Reshaping a minibinder for a Nudix hydrolase domain

The target is a Nudix hydrolase domain-containing protein from the Patescibacteria group: MKPVKNIEIILRAIIVNSDKILLCVSNDQPPIHYLPGGHLEYGETLEECLKREIKEEVGAVVKTSRFMETFENFFKWRGENHHEINLLYEVTLKTVNPEKIKCQESHISITWLAVSAIPKSRLLPASIHQYLIKYFNH

The starting binder has 63 residues: SLKRMQRLLKSLKSNAWQINQLRAEERGGATDDEISAAAEDYLRKYYPQFYDENGELLPQFEQ

This is the structural model for those sequences.
Amino acid sequence: MKPVKNIEIILRAIIVNSDKILLCVSNDQPPIHYLPGGHLEYGETLEECLKREIKEEVGAVVKTSRFMETFENFFKWRGENHHEINLLYEVTLKTVNPEKIKCQESHISITWLAVSAIPKSRLLPASIHQYLIKYFNH
Amino acid sequence: SLKRMQRLLKSLKSNAWQINQLRAEERGGATDDEISAAAEDYLRKYYPQFYDENGELLPQFEQ
Repeated sequence: MKPVKNIEIILRAIIVNSDKILLCVSNDQPPIHYLPGGHLEYGETLEECLKREIKEEVGAVVKTSRFMETFENFFKWRGENHHEINLLYEVTLKTVNPEKIKCQESHISITWLAVSAIPKSRLLPASIHQYLIKYFNH
Repeated sequence: SLKRMQRLLKSLKSNAWQINQLRAEERGGATDDEISAAAEDYLRKYYPQFYDENGELLPQFEQ
């Protein structure tokens, strides 16, 4: 009997201020961008998870959130299959001052990228990248 | 906390795999096993707090 893993739920946040989107940045060169967010834990609501992840990764308080879309992701790790459902949210923050947006996780880097730069950026996963291109292209 | 670090690792695995899948495609492709191995090497390099001195995942993170 092979091991069966649960389906994982991941929340991702689109945070825009003055035509720039807030992104996490990979540690290698050239850097790769991805939306802030993270895994839902047992016993918390989606809203609680989104607020917790934004606080931990961005150091900010969520003002509003709106569900937008779902995306599935599949990958393999050490022979085990992983199935992730990404829930994409549009998010606004109570503070918009870039000087006050600081990552609370020592292992995560964040940056503001012009929304006009999204099409040429390396943003993951590809499905979310294509969604954002369409979303900001009107 | 341990719970917070376990959550971080889950997200990092997914991201590291996708990063290395993209890089493999740019170089002509790779098998899932090759991508998985490259993704773990990525984690060892940039997130050594999850690994022991021999490069093995710490037991509390093997779940």

The site combines a strand that displays the target's F75, K76 and W77, loops that carry its D28, I32, H107 and L124, and a charged helix bearing its R52, E53 and E56. The binder lays its first helix across this surface, while its second helix and the loop after it reach the target's W77, R78, N27 and H107. All structures and changes in binding described here are computed, and none has been measured.

1. With N15→R and R23→Y, both in the first helix, the binder is predicted to hold the target more firmly. N15 only rests against the target's Y34, whereas the longer arginine also hydrogen-bonds to it, despite coming close to the target's positive R12. The tyrosine trades a salt bridge with the target's D28 for a hydrogen bond and keeps its side chain against that residue. Either change could be responsible, and both are carried forward.

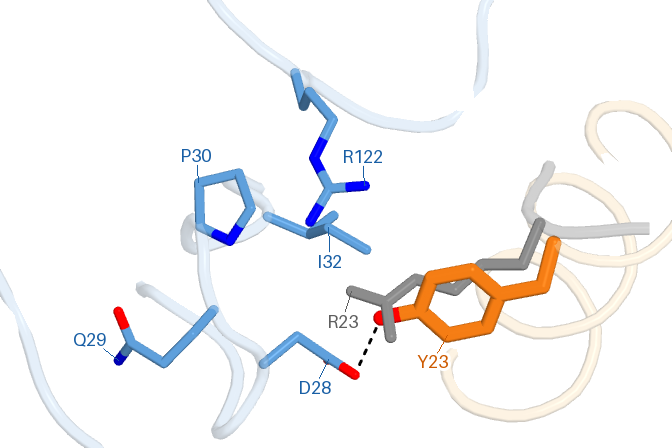
R23→Y near the target's D28, I32 and R122, with the old side chain in gray, the new one in orange and target residues in blue. In every panel, a dashed line is a polar contact in that particular model; the discussion ignores those that don't recur across predictions.

2. For W17→E and D33→W, the predicted outcome is a large loss of affinity. Glutamate still touches the target's F75 but lacks the tryptophan's ring and its hydrogen bond to the backbone of the target's K76. In the second helix, D33 gives up a salt bridge with K76 for a tryptophan with no steady partner, and the binder's S36 lets go of the K76 backbone too. Weakening the hold on this strand from both helices probably explains the drop, and the edits are discarded.

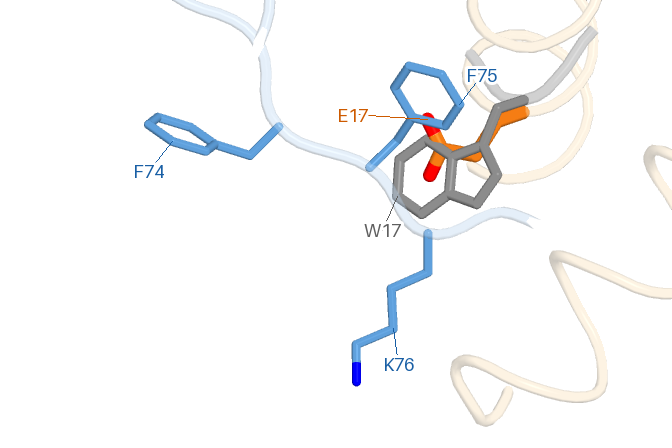
W17→E beside the target's F74, F75 and K76.

3. The R7→Q and I19→Q variant seems, in the prediction, to bind far less strongly than the best design so far. It has no reliable bound structure, so we can only examine what is removed from the first helix. R7 forms a salt bridge with the target's E56, and I19 sits against the target's I32. Glutamine supplies neither the charge nor the greasy surface, so either edit could be costly. Neither is kept.

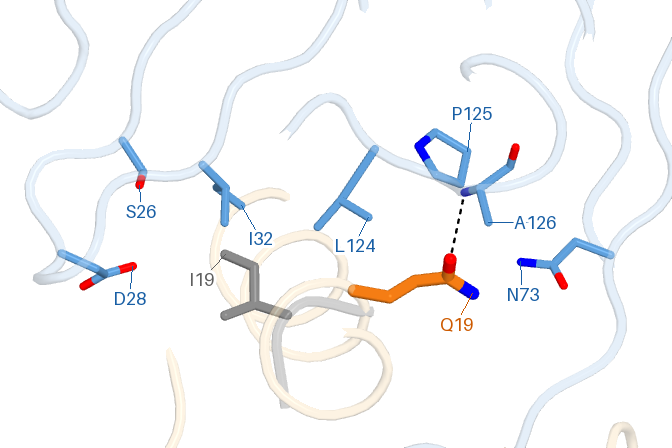
I19→Q among the target's D28, I32 and L124.

4. The modelled interaction between the target and the R7→N, K13→Y and S14→Y variant suffers badly. Asparagine touches the target's H39 but loses the arginine's salt bridge to E56. Y13 lies on the target's F75 and W77 much as the lysine does, while Y14 keeps the serine's hydrogen bond to the target's N73 and loses the one to E84. The binder shifts, and its R4 parts from the target's E56 and E105. Lost charge pairing and crowding at position 14 are both plausible causes, and all three edits are dropped.

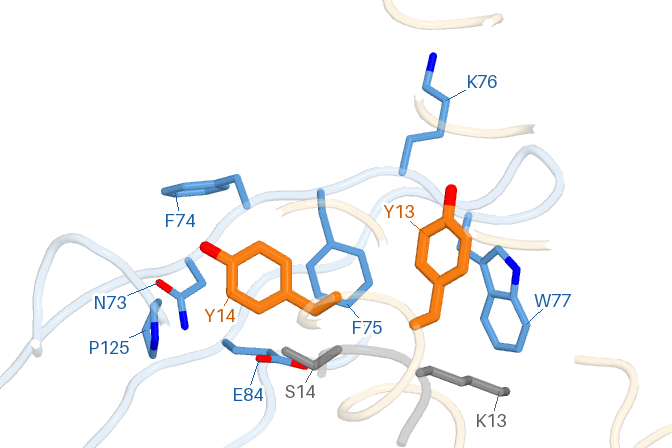
S14→Y and K13→Y over the target's N73, F75, W77 and E84.

5. With Q18→W and D32→E, the binder is expected to hold the target about as firmly as the best design so far. Tryptophan extends the glutamine's contact with the target's P125 to N73 and L124, and either acid at position 32 rests on the target's K76. Elsewhere, the binder's R15 replaces its R4 as the salt-bridge partner of the target's E105, and its S14 loses the bond to N73. The gains and losses may simply cancel, and the edits are left behind.

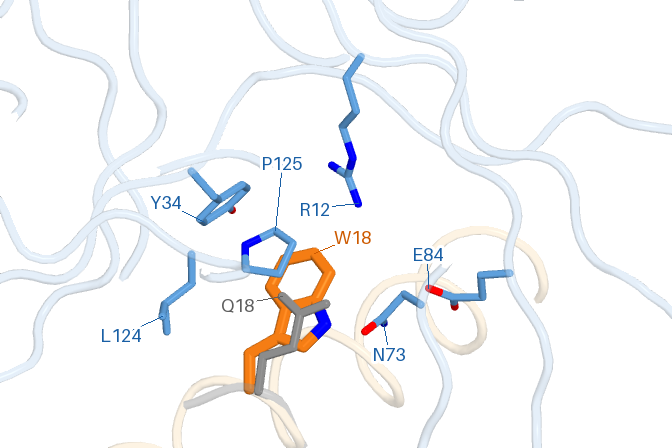
Q18→W near the target's N73, L124 and P125.

6. For E26→F and D32→F, the prediction is a steep fall in affinity. The binder's E26 has a salt bridge with the target's R122, but phenylalanine there finds no lasting contact. F32 still leans on the target's K76, without the aspartate's complementary charge. The binder's W17 and Y23 also lose their hydrogen bonds to the target. Oily rings may be a poor match for these positively charged neighbours, and the pair is rejected.

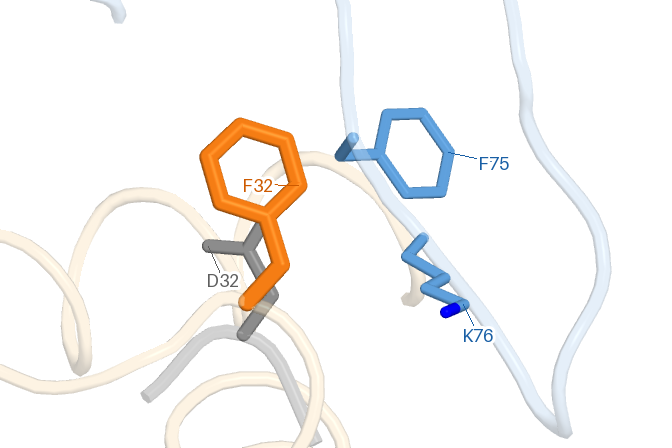
D32→F beside the target's F75 and K76.

7. The R15→N and Y46→D variant appears, by computation, to bind about as strongly as the best design so far. Restoring asparagine keeps the contact with the target's Y34 and removes both the hydrogen bond and the close approach to its R12, perhaps an even trade. In the second helix, aspartate only grazes the target's N27, where the tyrosine sits snugly. The binder's E26 also loses its salt bridge, so that bond looks dispensable. R15 and Y46 stay.

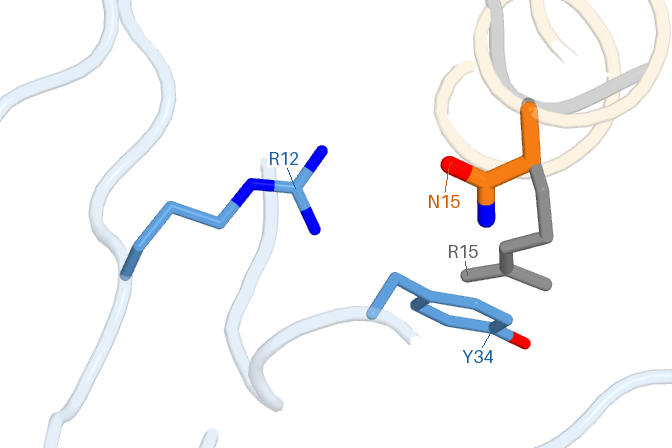
R15→N near the target's R12 and Y34.

8. The predicted interaction with the A39→E and Y47→L variant is much weaker, and no trustworthy placement of the binder emerges. Before the edits, the binder's A39 sits against the target's W77, and its loop residue Y47 lies on the target's H107. A long, charged glutamate may fit poorly where a methyl group meets a ring, and leucine lacks the tyrosine's flat face and hydroxyl. The effects cannot be separated, and neither edit goes forward.

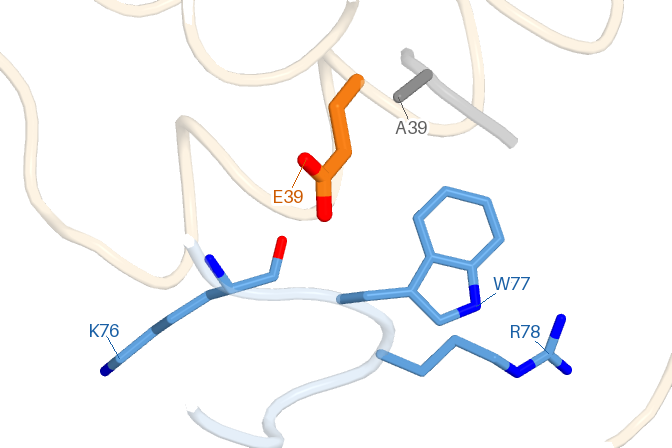
A39→E next to the target's K76, W77 and R78.

9. With I19→L and Y42→D, the modelled binder grips the target more tightly. Leucine keeps the isoleucine's contact with the target's I32 and also reaches L124, a good chemical match for this nonpolar patch. D42 looks less suitable, since it replaces a hydrogen bond to the target's D28 with a nearby like charge. The binder's Y23 switches its hydrogen bond from D28 to R122, its R15 leaves the Y34 bond and gains contact with I32, and its Y46 backbone bonds to N27. This repacking may outweigh the repulsion. Both edits are adopted.

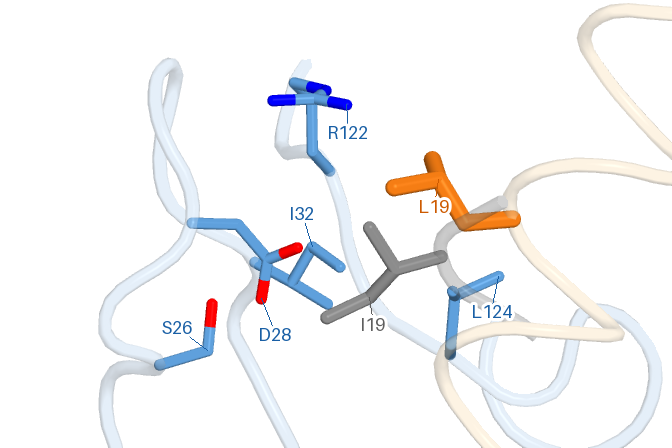
I19→L between the target's I32 and L124, with D28 and R122 nearby.

10. For Q6→R, L9→F and L22→I, all in the first helix, the computed outcome is a gain of affinity. Positions 6 and 9 have no consistent contact with the target before or after, and position 22 just brushes the target's L124 with either side chain. The contacts do not explain the gain. All three edits join the best design so far.

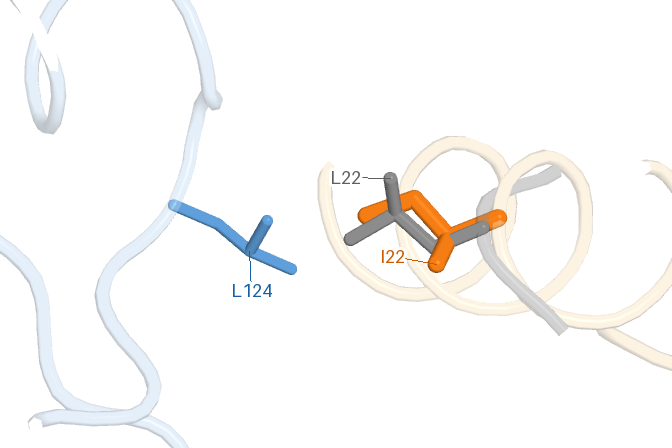
L22→I near the target's L124.

11. The D32→E, E40→D and Y47→F variant is predicted to bind far less strongly, and its position on the target is uncertain. The binder's E40 lies on the target's W77 and pairs with R78, which a shorter aspartate may struggle to do. Y47 now hydrogen-bonds to the backbone of the target's N27, and phenylalanine has no hydroxyl for that job. D32→E, beside the target's K76, is tolerated in design 5, so suspicion falls mainly on the other two. None is retained.

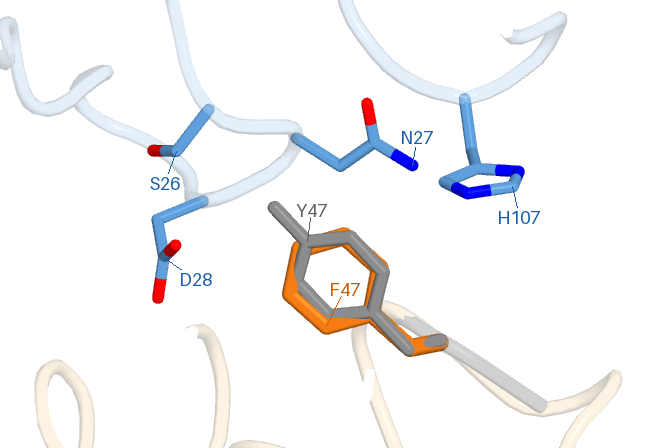
Y47→F near the target's N27, D28 and H107, with the variant laid onto the earlier design's pose.

12. The computed interaction with the S14→V and L57→F variant suffers heavily. Valine cannot make the serine's hydrogen bonds to the target's N73 and E84, and it ends up against Y34 as the binder moves. In the binder's loop, F57 adds the target's W77 to the leucine's contact with R78, while the binder's R4, M5 and R7 each lose a contact. The binder also shifts with tyrosine at position 14, suggesting that a small polar residue helps seat the helix. Both edits are set aside.

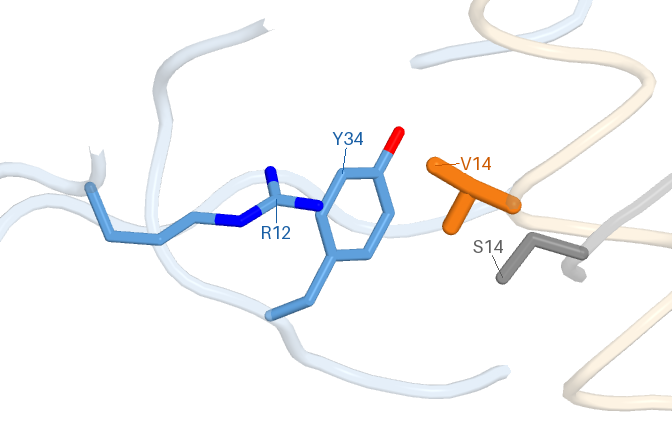
S14→V near the target's R12 and Y34, with the old binder laid onto the new pose.

13. With K3→A and R15→Q, the binder is predicted to hold the target less firmly. Alanine scarcely reaches the target's E41, against which the lysine rests. Glutamine keeps the contact with the target's Y34 but not the arginine's reach to I32 and L124. Those contacts are absent when R15 is replaced in design 7, which may be why shortening it seems harmless there, though K3→A could equally be the cause here. The edits are dropped.

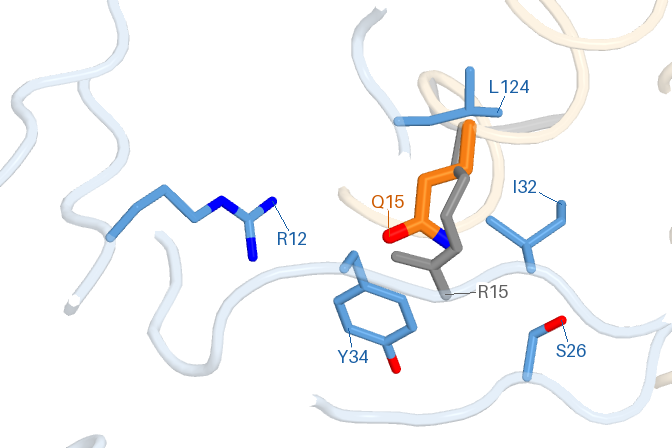
R15→Q among the target's R12, I32, Y34 and L124.

14. For K13→A and W17→Y, the expected outcome is a loss of affinity. The long lysine spans the target's F75 and W77, whereas alanine touches only W77. Tyrosine lies against the target's F75 and K76 but lacks the tryptophan's backbone hydrogen bond. Thinner coverage of the target's aromatic rings is a plausible cause, and neither edit is kept.

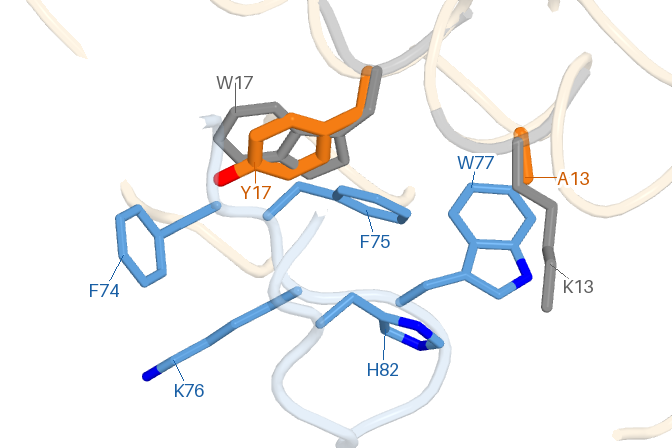
W17→Y and K13→A over the target's F75, K76 and W77.

15. In the model, the Y23→F and A39→T variant seems to bind less strongly than the best design so far. Phenylalanine touches the target's R122 but cannot hydrogen-bond to it as tyrosine does. Threonine stays on the target's W77, which also gains contacts with the binder's F9, W17 and S36. Meanwhile the binder's Y46 loses its hydrogen bonds to the target's N27 and Q29. The bulkier residue at 39 may nudge the second helix, and both edits are discarded.

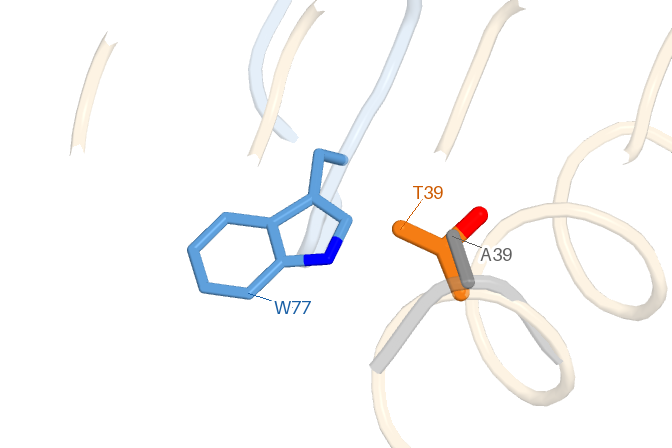
A39→T against the target's W77.

16. The predicted interaction with the W17→F and Y23→R variant is essentially unaffected. Phenylalanine covers the target's F75 and K76 without the backbone hydrogen bond, and arginine loses the tyrosine's bond to the target's R122 without finding a stable partner. Neither bond looks essential, which points tentatively to K13→A in design 14 and A39→T in design 15 as the costlier edits. The best design so far stands.

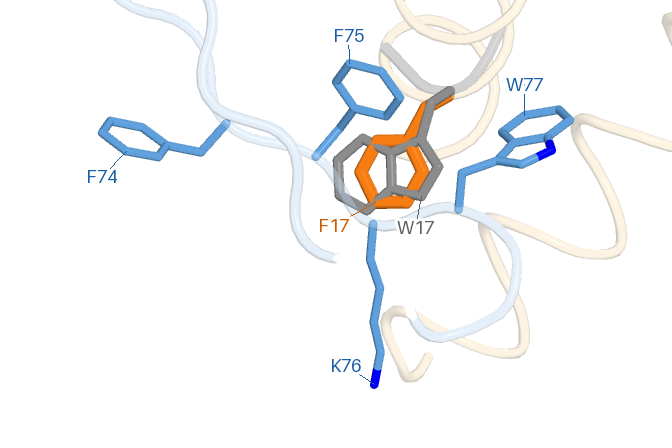
W17→F beside the target's F75, K76 and W77.

The overall best is design 10, which carries Q6→R, L9→F, N15→R, I19→L, L22→I, R23→Y and Y42→D and is predicted to bind far better than the start, with a confidently modelled interface: SLKRMRRLFKSLKSRAWQLNQIYAEERGGATDDEISAAAEDDLRKYYPQFYDENGELLPQFEQ

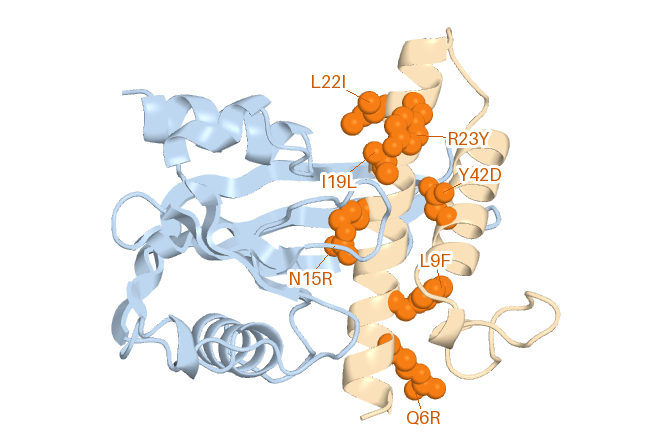
The whole final complex, with the target in pale blue, the binder in pale orange and side chains that differ from the start as orange spheres.

The predictions favor a binder that covers the target's F75 and W77 with a long side chain at 13, an aromatic ring at 17 and a small alanine at 39. They favor serine at 14 for the target's N73 and E84, and leucine at 19, alongside arginine at 15, for its I32 and L124. Around that core, the preferred design matches charges, with the binder's R7 against the target's E41, E53 and E56, its D32 and D33 by K76, and its E40 against R78. Its Y47 bonds to the backbone of the target's N27.

Positions 18 and 23 appear more forgiving. The changes to avoid are removing the charge at 7, putting bulky or nonpolar groups at 14, swapping the acids at 32 and 33 for rings, enlarging 39 and replacing Y47. Because the edits come in groups, each of these preferences remains an inference.